# Nanobody design against a bacterial 2'-5' RNA ligase

The target, a bacterial 2'-5' RNA ligase: MNQKGRIHQYEVWAQLLLAEHCQKQIADFFVNDLGIHRDHVARRMHLTVYHARRPMPGLVPALENINVVVPAEETRFMVMAPGGENPRKGLDPSKRKVGIRLHKQCAAMPQVLKLRERLLAHETESVLGSRSPSSNKSNAFGARSFQPHLTLLYAGSGIGRDLTGPGKAFREAIDSLTFDRFLIEIAERNQT

The starting nanobody (each chain is numbered sequentially): EVQLVESGGGLVQAGGSLRLSCAASGFTLSRYLGTWYRQAPGKEREWVAAIFTTGITNYADSVKGRFTISRDNSKNTVYLQMNSLKPEDTAVYYCNVLSPRPGSPDDDYWGQGTQVTVSS

In silico complex, binder last:
């Protein structure tokens, strides 16, 4: 009998994907302006609006064209903590990831939240006897405090912890971020 | 040395059909989301069709009912059957594959593209 050595038999992600030309501009910025080796620049820059580790009956995978534009001035650089558990993780250069977060008041936030709401509404419809999506720990990503963000640099890039200068240079070099696709992915247990 | 190679493009009259192929080497295609994009002259690349690891398919509105994406995992290949072609389908068609797990390096591979030209 197969015992559960596998945690998270089902994973659901919903993500806005950054347009190819924006990804190229950002990669060129890191490589040319900051001297970062291209291998450390994220190849699929995305903003996760929903992540859950449970079945969601009736939900199907999807890929849709969208147009969500965020001015770079409405973003801020941040050190990304893996898993978000230990505030000291950003001190180790070999584990330091760098990303951006969208400002709470950014003009595109209603569009981002509307896309997230599609997943939350579906979750509510699939959970009998529950009126709150936050009553289920499997919708843990951003359930109580949603801060949309993107990882731009993988661990080991060599960038320092003080992101004030790099962040200002980024906003001067990049006009806006265009998200041109909305992706809903479902991964199931029998994936080999 | 991951590689995606598109083939099957060409010149066709409006109303005709073409079948595009995207052959993968250096990785196992069955673990990836298979997609087709197209880029017309002077326009941004746009998504056209997707086939998920589950076999579920999804299409842009402009091609629904005319295009069919499919996959043959034994040949490590994704296909796009294009029927009832229109001049506005003229574009370079690109194959793209995406890992279902985001955040990994090298989880997004692109082919070099194949030209499709639909004459009126």
């Amino acid at each position: 009998m197969n015992q559960k050595g596998r945690i998270h038999q089902y994973e659901v992600w919903a993500q806005l994907l950054l347009a190819e030309h924006c990804q190229k501009q950002i990669a060129d910025f890191f490589v040319n302006d900051l001297g970062i080796h291209r291998d450390h620049v994220a190849r699929r820059m995305h903003l996760t609006v929903y992540h859950a580790r449970r079945p969601m009956p009736g939900l199907v995978p999807a890929l849709e064209n969208i147009n969500v534009v965020v001015p770079a001035e409405e973003t801020r650089f941040m050190v990304m903590a893996p898993g978000g558990e230990n505030p000291r993780k950003g001190l180790d250069p070999s584990k330091r990831k760098v990303g951006i977060r969208l400002h709470k008041q950014c003009a595109a936030m209603p569009q981002v939240l509307k896309l997230r709401e599609r997943l939350l509404a579906h979750e509510t419809e699939s959970v009998l006897g529950s009126r709150s999506p936050s009553s289920n720990k499997s919708n843990a990503f951003g359930a109580r405090s949603f801060q949309p963000h993107l990882t731009l640099l993988y661990a080991g890039s060599g960038i320092g912890r003080d992101l004030t200068g790099p962040g200002k240079a980024f906003r001067e070099a990049i006009d806006s971020l265009t998200f041109d696709r909305f992706l809903i992915e479902i991964a199931e247990r029998n994936q080999t | 040395e991951v590689q995606l190679v598109e083939s099957g493009g060409g010149l066709v009259q409006a109303g005709g059909s073409l079948r595009l192929s995207c052959a993968a080497s250096g990785f196992t295609l069955s673990r990836y989301l298979g997609t087709w994009y197209r880029q017309a002259p002077g326009k941004e690349r746009e998504w056209v069709a997707a086939i998920f690891t589950t076999g579920i398919t999804n299409y842009a509105d402009s091609v629904k009912g005319r295009f069919t994406i499919s996959r043959d995992n034994s040949k490590n290949t994704v296909y796009l059957q294009m029927n009832s072609l229109k001049p506005e389908d003229t574009a370079v068609y690109y194959c793209n594959v995406l890992s279902p797990r985001p955040g990994s390096p090298d989880d997004d591979y692109w082919g070099q593209g194949t030209q499709v030209t639909v004459s009126s």

All structures and outcomes here are a model's predictions, unverified by measurement.

## Trial 1: N58M, D106Y

When you put N58M and D106Y into the binder, predicted affinity falls, so the starting design remains the baseline. In CDR2, N58 hydrogen-bonds to the backbone of target L63, whereas methionine only rests against target A62. Losing that polar anchor may contribute. CDR3 position 106 grazes target R43 with either side chain.

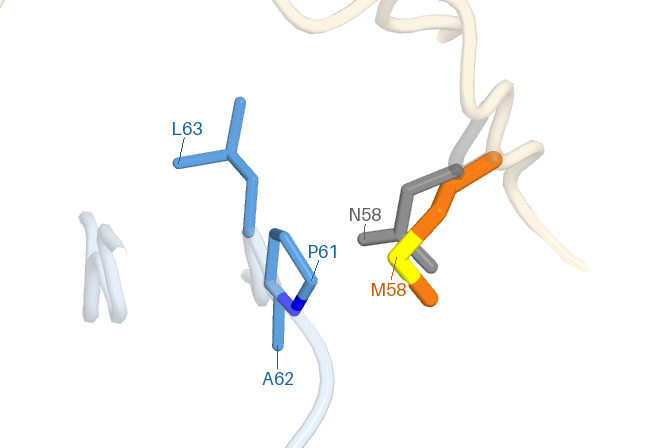
N58M beside target P61, A62 and L63, with the old side chain gray, the new orange and target residues blue. Here and below, any dashes link polar atoms that lie close in one sampled model; a bond that most other predictions lack is treated as absent in the text.

## Trial 2: I56M, G103Y, P105F

The I56M, G103Y, P105F variant loses predicted affinity and is discarded. In CDR2, M56 extends its contact from target P61 to V60. In CDR3, F105 keeps proline's contact with target Y154, while Y103 finds no steady partner. Binder R101 loses its salt bridge to target E11 and approaches the like-charged target R44, a plausible cost.

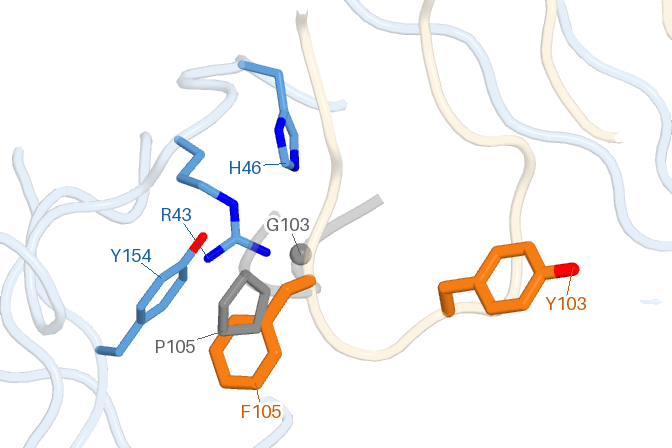
P105F and G103Y near target R43, H46 and Y154.

## Trial 3: L33I, D106G

Let's talk about L33I and D106G. They help predicted binding, and both enter the baseline. In CDR1, L33 only brushes target L183, but isoleucine settles against it. G106 makes a backbone hydrogen bond to target Y154, and binder D107 gains a salt bridge with target R43. Snugger packing and a more flexible CDR3 could each contribute.

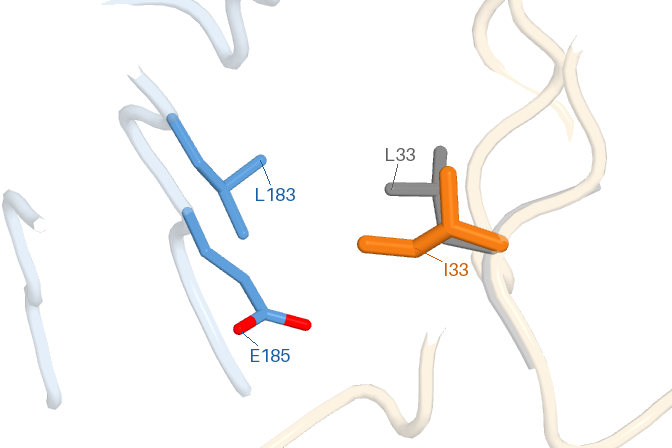
L33I beside target L183 and E185.

## Trial 4: F52L

With F52L in the binder, predicted affinity falls sharply, and the baseline stands. In CDR2, F52 spans target P61, A62, L63 and L183; leucine reaches only P61 and A62. This isolated change suggests that the largely nonpolar patch favors a broad, flat ring.

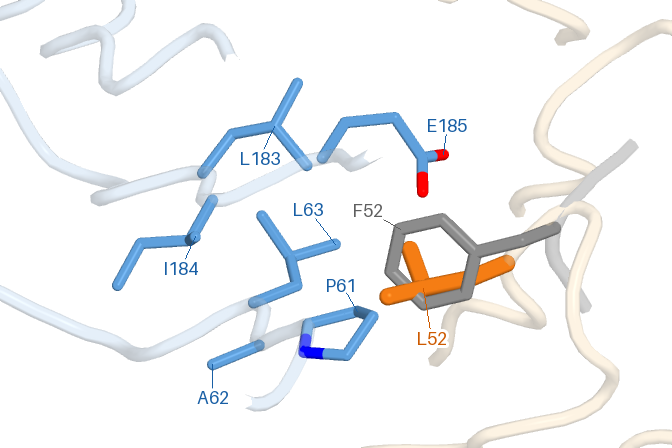
F52L among target P61, A62, L63 and L183.

## Trial 5: I33E

The I33E variant loses much of its predicted affinity and is dropped. The binder adopts a different pose, with E33 leaving target L183 to form a salt bridge with target R44. It also sits near the negative target E185. Repulsion and lost hydrophobic contact probably outweigh the new pairing.

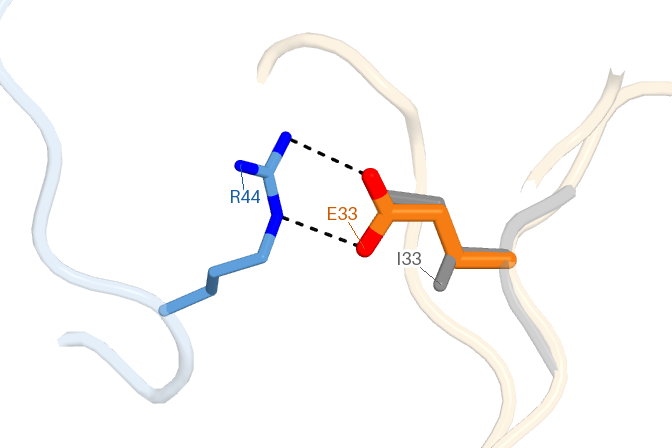
I33E and target R44, with the old binder laid onto the new pose.

## Trial 6: F52L, T53I, L98Q

Let's talk about F52L with T53I and L98Q. Together they hurt predicted binding, so the baseline stays. This time L52 keeps target L183 but loses P61, and its neighbor I53 only skims target E185. In CDR3, Q98 gives up leucine's contact with target L17 and hydrogen-bonds to target R44. The setback is milder than with F52L alone, suggesting partial compensation.

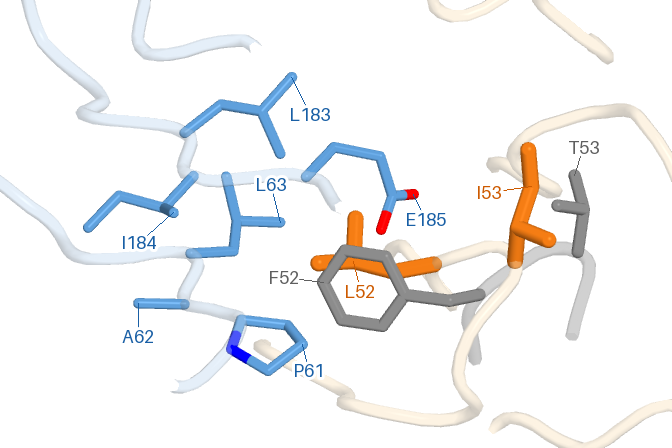
F52L and T53I near target P61, L63, L183 and E185.

## Trial 7: I33G, L98I, G106Y

When you introduce I33G, L98I and G106Y, predicted affinity falls, and none is kept. G33 has no side chain to meet target L183, I98 loses target L17 and R44, and Y106 lacks glycine's backbone bond to target Y154. Every change removes contact, so the blame cannot be divided.

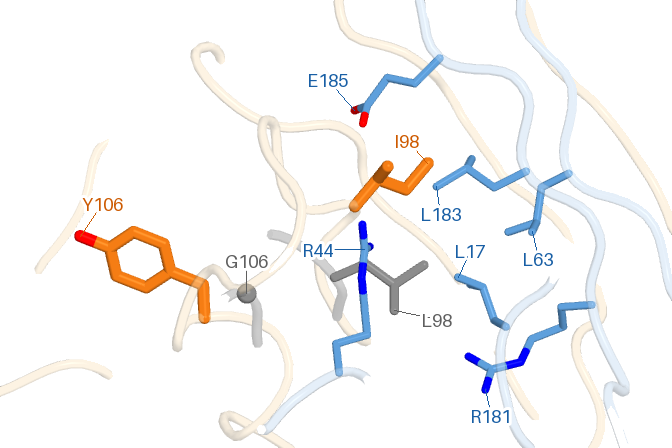
L98I and G106Y with target L17, R44 and L183.

## Trial 8: F52Y, D108E, Y109W

The F52Y, D108E, Y109W variant loses predicted affinity heavily and is set aside. In the baseline, F52 covers its nonpolar patch, while CDR3's D108 engages target Q23, R44 and R181, and Y109 grazes target R43. Each replacement is larger, so crowding is conceivable, but the model finds no reliable placement to show it.

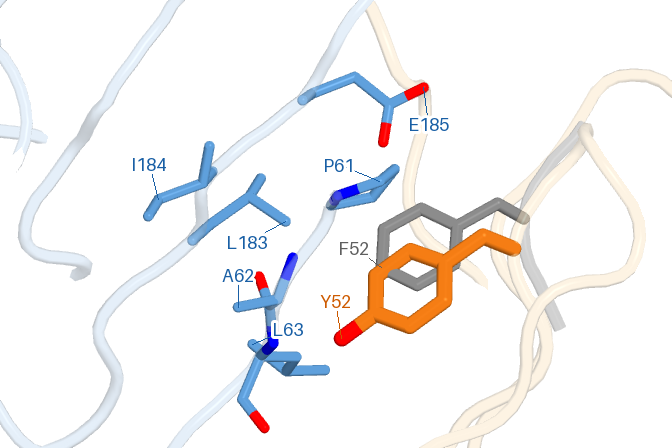
F52Y with target P61, A62, L63 and L183.

## Trial 9: I56A, P102I, D107L

Let's talk about I56A, P102I and D107L. They hurt predicted binding, leaving the baseline in place. The small A56 retains little contact with target P61, and uncharged L107 cannot pair with target R43. In CDR3, I102 lies against target W13 just as proline does, making the other changes likelier causes.

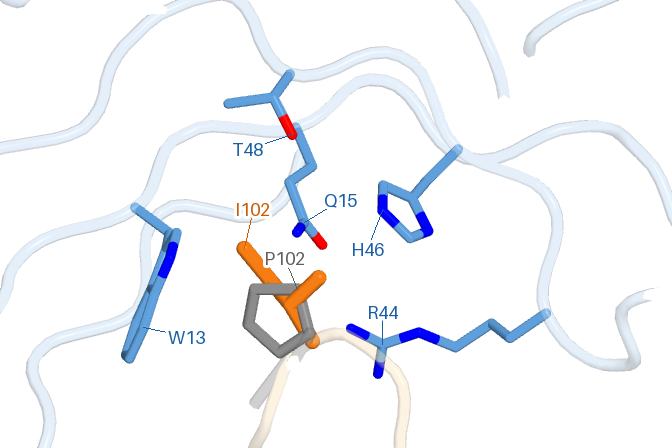
P102I near target W13, Q15 and H46.

## Trial 10: P100D, Y109H

When you put P100D and Y109H into CDR3, predicted affinity holds, and the baseline is retained. D100 keeps little of proline's contact with target E185, and H109 loses a marginal touch on target R43. Binder D107 switches its salt bridge from target R43 to R44, so the loop may compensate by rearranging.

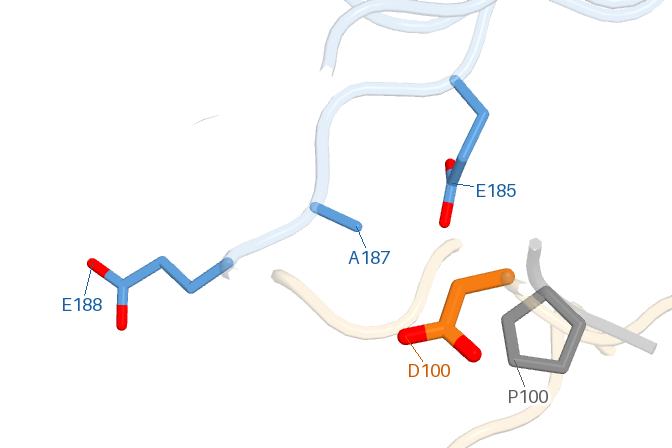
P100D near target E185, A187 and E188.

## Trial 11: F52L, P102S, Y109I

The F52L, P102S, Y109I variant suffers a large predicted loss and is discarded. It replaces the ring over target P61 to L63, the proline against target W13, and a tyrosine at the fringe. No trustworthy complex emerges, though F52L's result alone makes it the leading suspect.

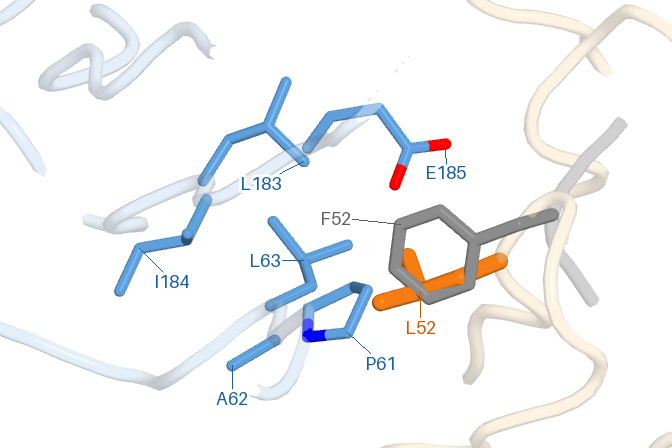
F52L with target P61, L63, L183 and E185.

## Trial 12: R101K, P102Y, G106E

Let's talk about R101K, P102Y and G106E. They leave predicted binding about the same and are not adopted. K101 stays against target W13, adding a salt bridge to target E11 and a backbone bond to target R44. These gains may offset Y102 leaving target W13 and E106 losing the bond to target Y154.

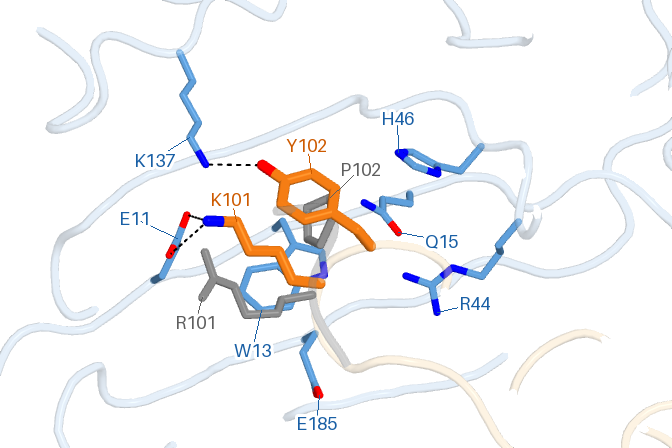
R101K and P102Y near target E11, W13, R44 and H46.

## Trial 13: L98Q, S104L, D108A

When you put L98Q, S104L and D108A into CDR3, predicted affinity rises, and all join the baseline. Q98 trades target L17 for a hydrogen bond to target R44, whose charged tip suits an amide partner. Position 104, previously unengaged, bonds to target Y154 through its backbone. A108 stays against target R44 but surrenders aspartate's links to target Q23 and R181. A better-seated loop may explain a gain despite lost salt bridges, though no change is isolated.

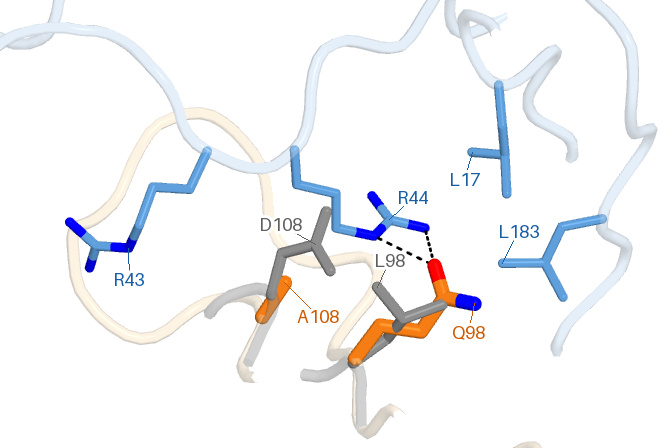
D108A and L98Q near target L17, R43 and R44, with the old binder laid onto the new pose.

## Trial 14: N58Q

The N58Q variant gains predicted affinity and becomes the baseline. Glutamine preserves the hydrogen bond to the backbone of target L63 while also nestling against target A62 and L63. It apparently combines asparagine's polar anchor with the reach methionine shows in trial 1. Binder F52 loses contact with target L183, so that contact seems dispensable here.

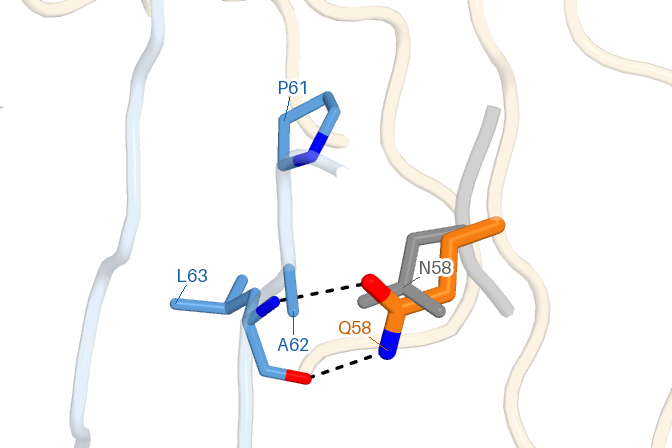
N58Q beside target P61, A62 and L63.

## Trial 15: F52P

Let's talk about F52P. It badly hurts predicted binding and is rejected. F52 now touches target P61, A62 and E185, but with proline the model cannot place the binder convincingly. Proline lacks the broad aromatic face and may also distort CDR2.

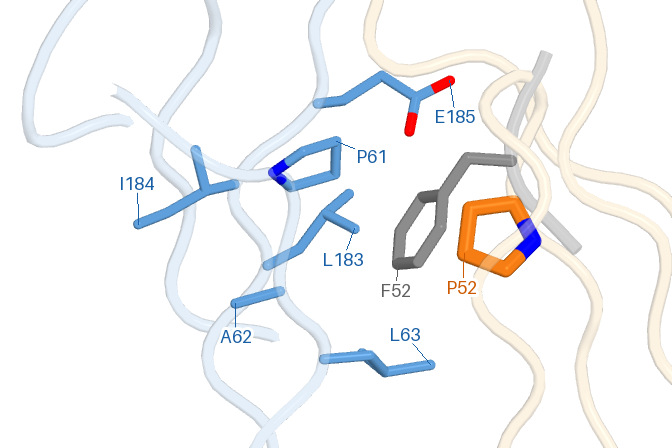
F52P with target P61, A62 and E185.

## Trial 16: T54D, I56V, Q98M

When you introduce T54D, I56V and Q98M, predicted affinity drops steeply, and the baseline stands. In CDR2, D54 remains peripheral and V56 still meets target P61. M98 regains target L17 but cannot replace glutamine's hydrogen bond to target R44. Binder T53 also loses its backbone bond to target E185. These polar losses may contribute, but they do not clearly explain so large a drop.

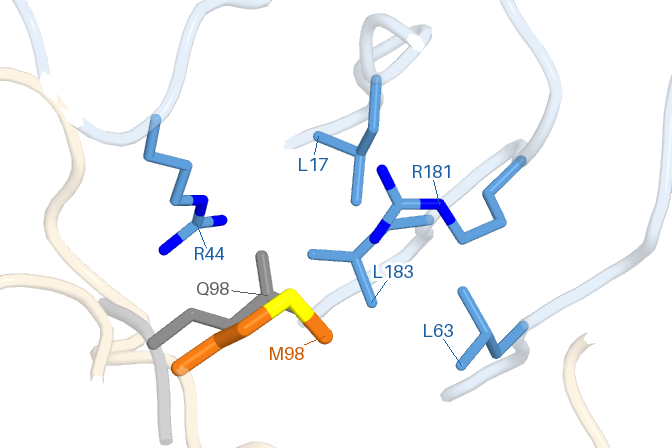
Q98M near target L17, R44 and L183.

## What this target wants

The best design, from trial 14, carries L33I, N58Q, L98Q, S104L, D106G and D108A. Its interface is confidently modelled, and its predicted binding is far better than the start's.

Its sequence: EVQLVESGGGLVQAGGSLRLSCAASGFTLSRYIGTWYRQAPGKEREWVAAIFTTGITQYADSVKGRFTISRDNSKNTVYLQMNSLKPEDTAVYYCNVQSPRPGLPGDAYWGQGTQVTVSS

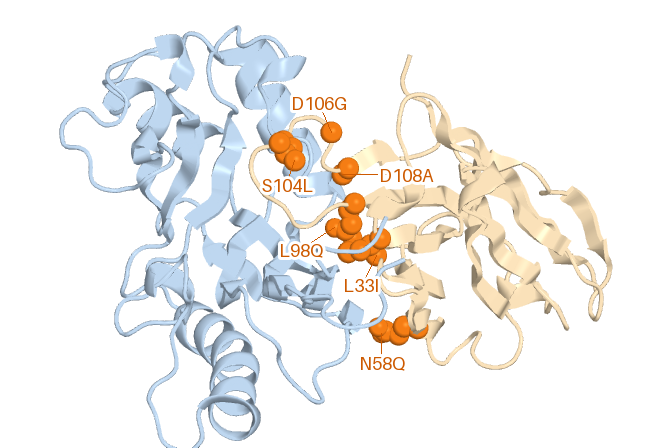
The final complex, with the target pale blue, the binder pale orange and changed side chains as orange spheres.

Against the target's strands and the adjoining P61, the predictions favor nonpolar side chains edged by hydrogen bonds. Binder F52 has the strongest support, since every variant replacing it fares worse. Binder I33 covers target L183, and binder I56 meets target P61. Binder Q58 supplies a long amide that both packs against and bonds to target L63. Binder T53 bonds to target E185 and I186, while framework Y37 and W47, never varied, bond to target R181 and N65.

In CDR3, the predictions favor a positive residue at 101, facing target E11 and W13, with lysine apparently tolerated. Binder Q98 and the small A108 against target R44 also appear favorable, as does G106, though each arrives with other changes. Binder P105 and D107 hold target Y154.

The predictions argue against leucine or proline at binder position 52, a negative charge at 33, and probably methionine in place of the amides at 58 and 98. A new salt bridge is no guarantee of improvement: the clearest gain from a lone change comes from keeping a hydrogen bond and adding packing around it.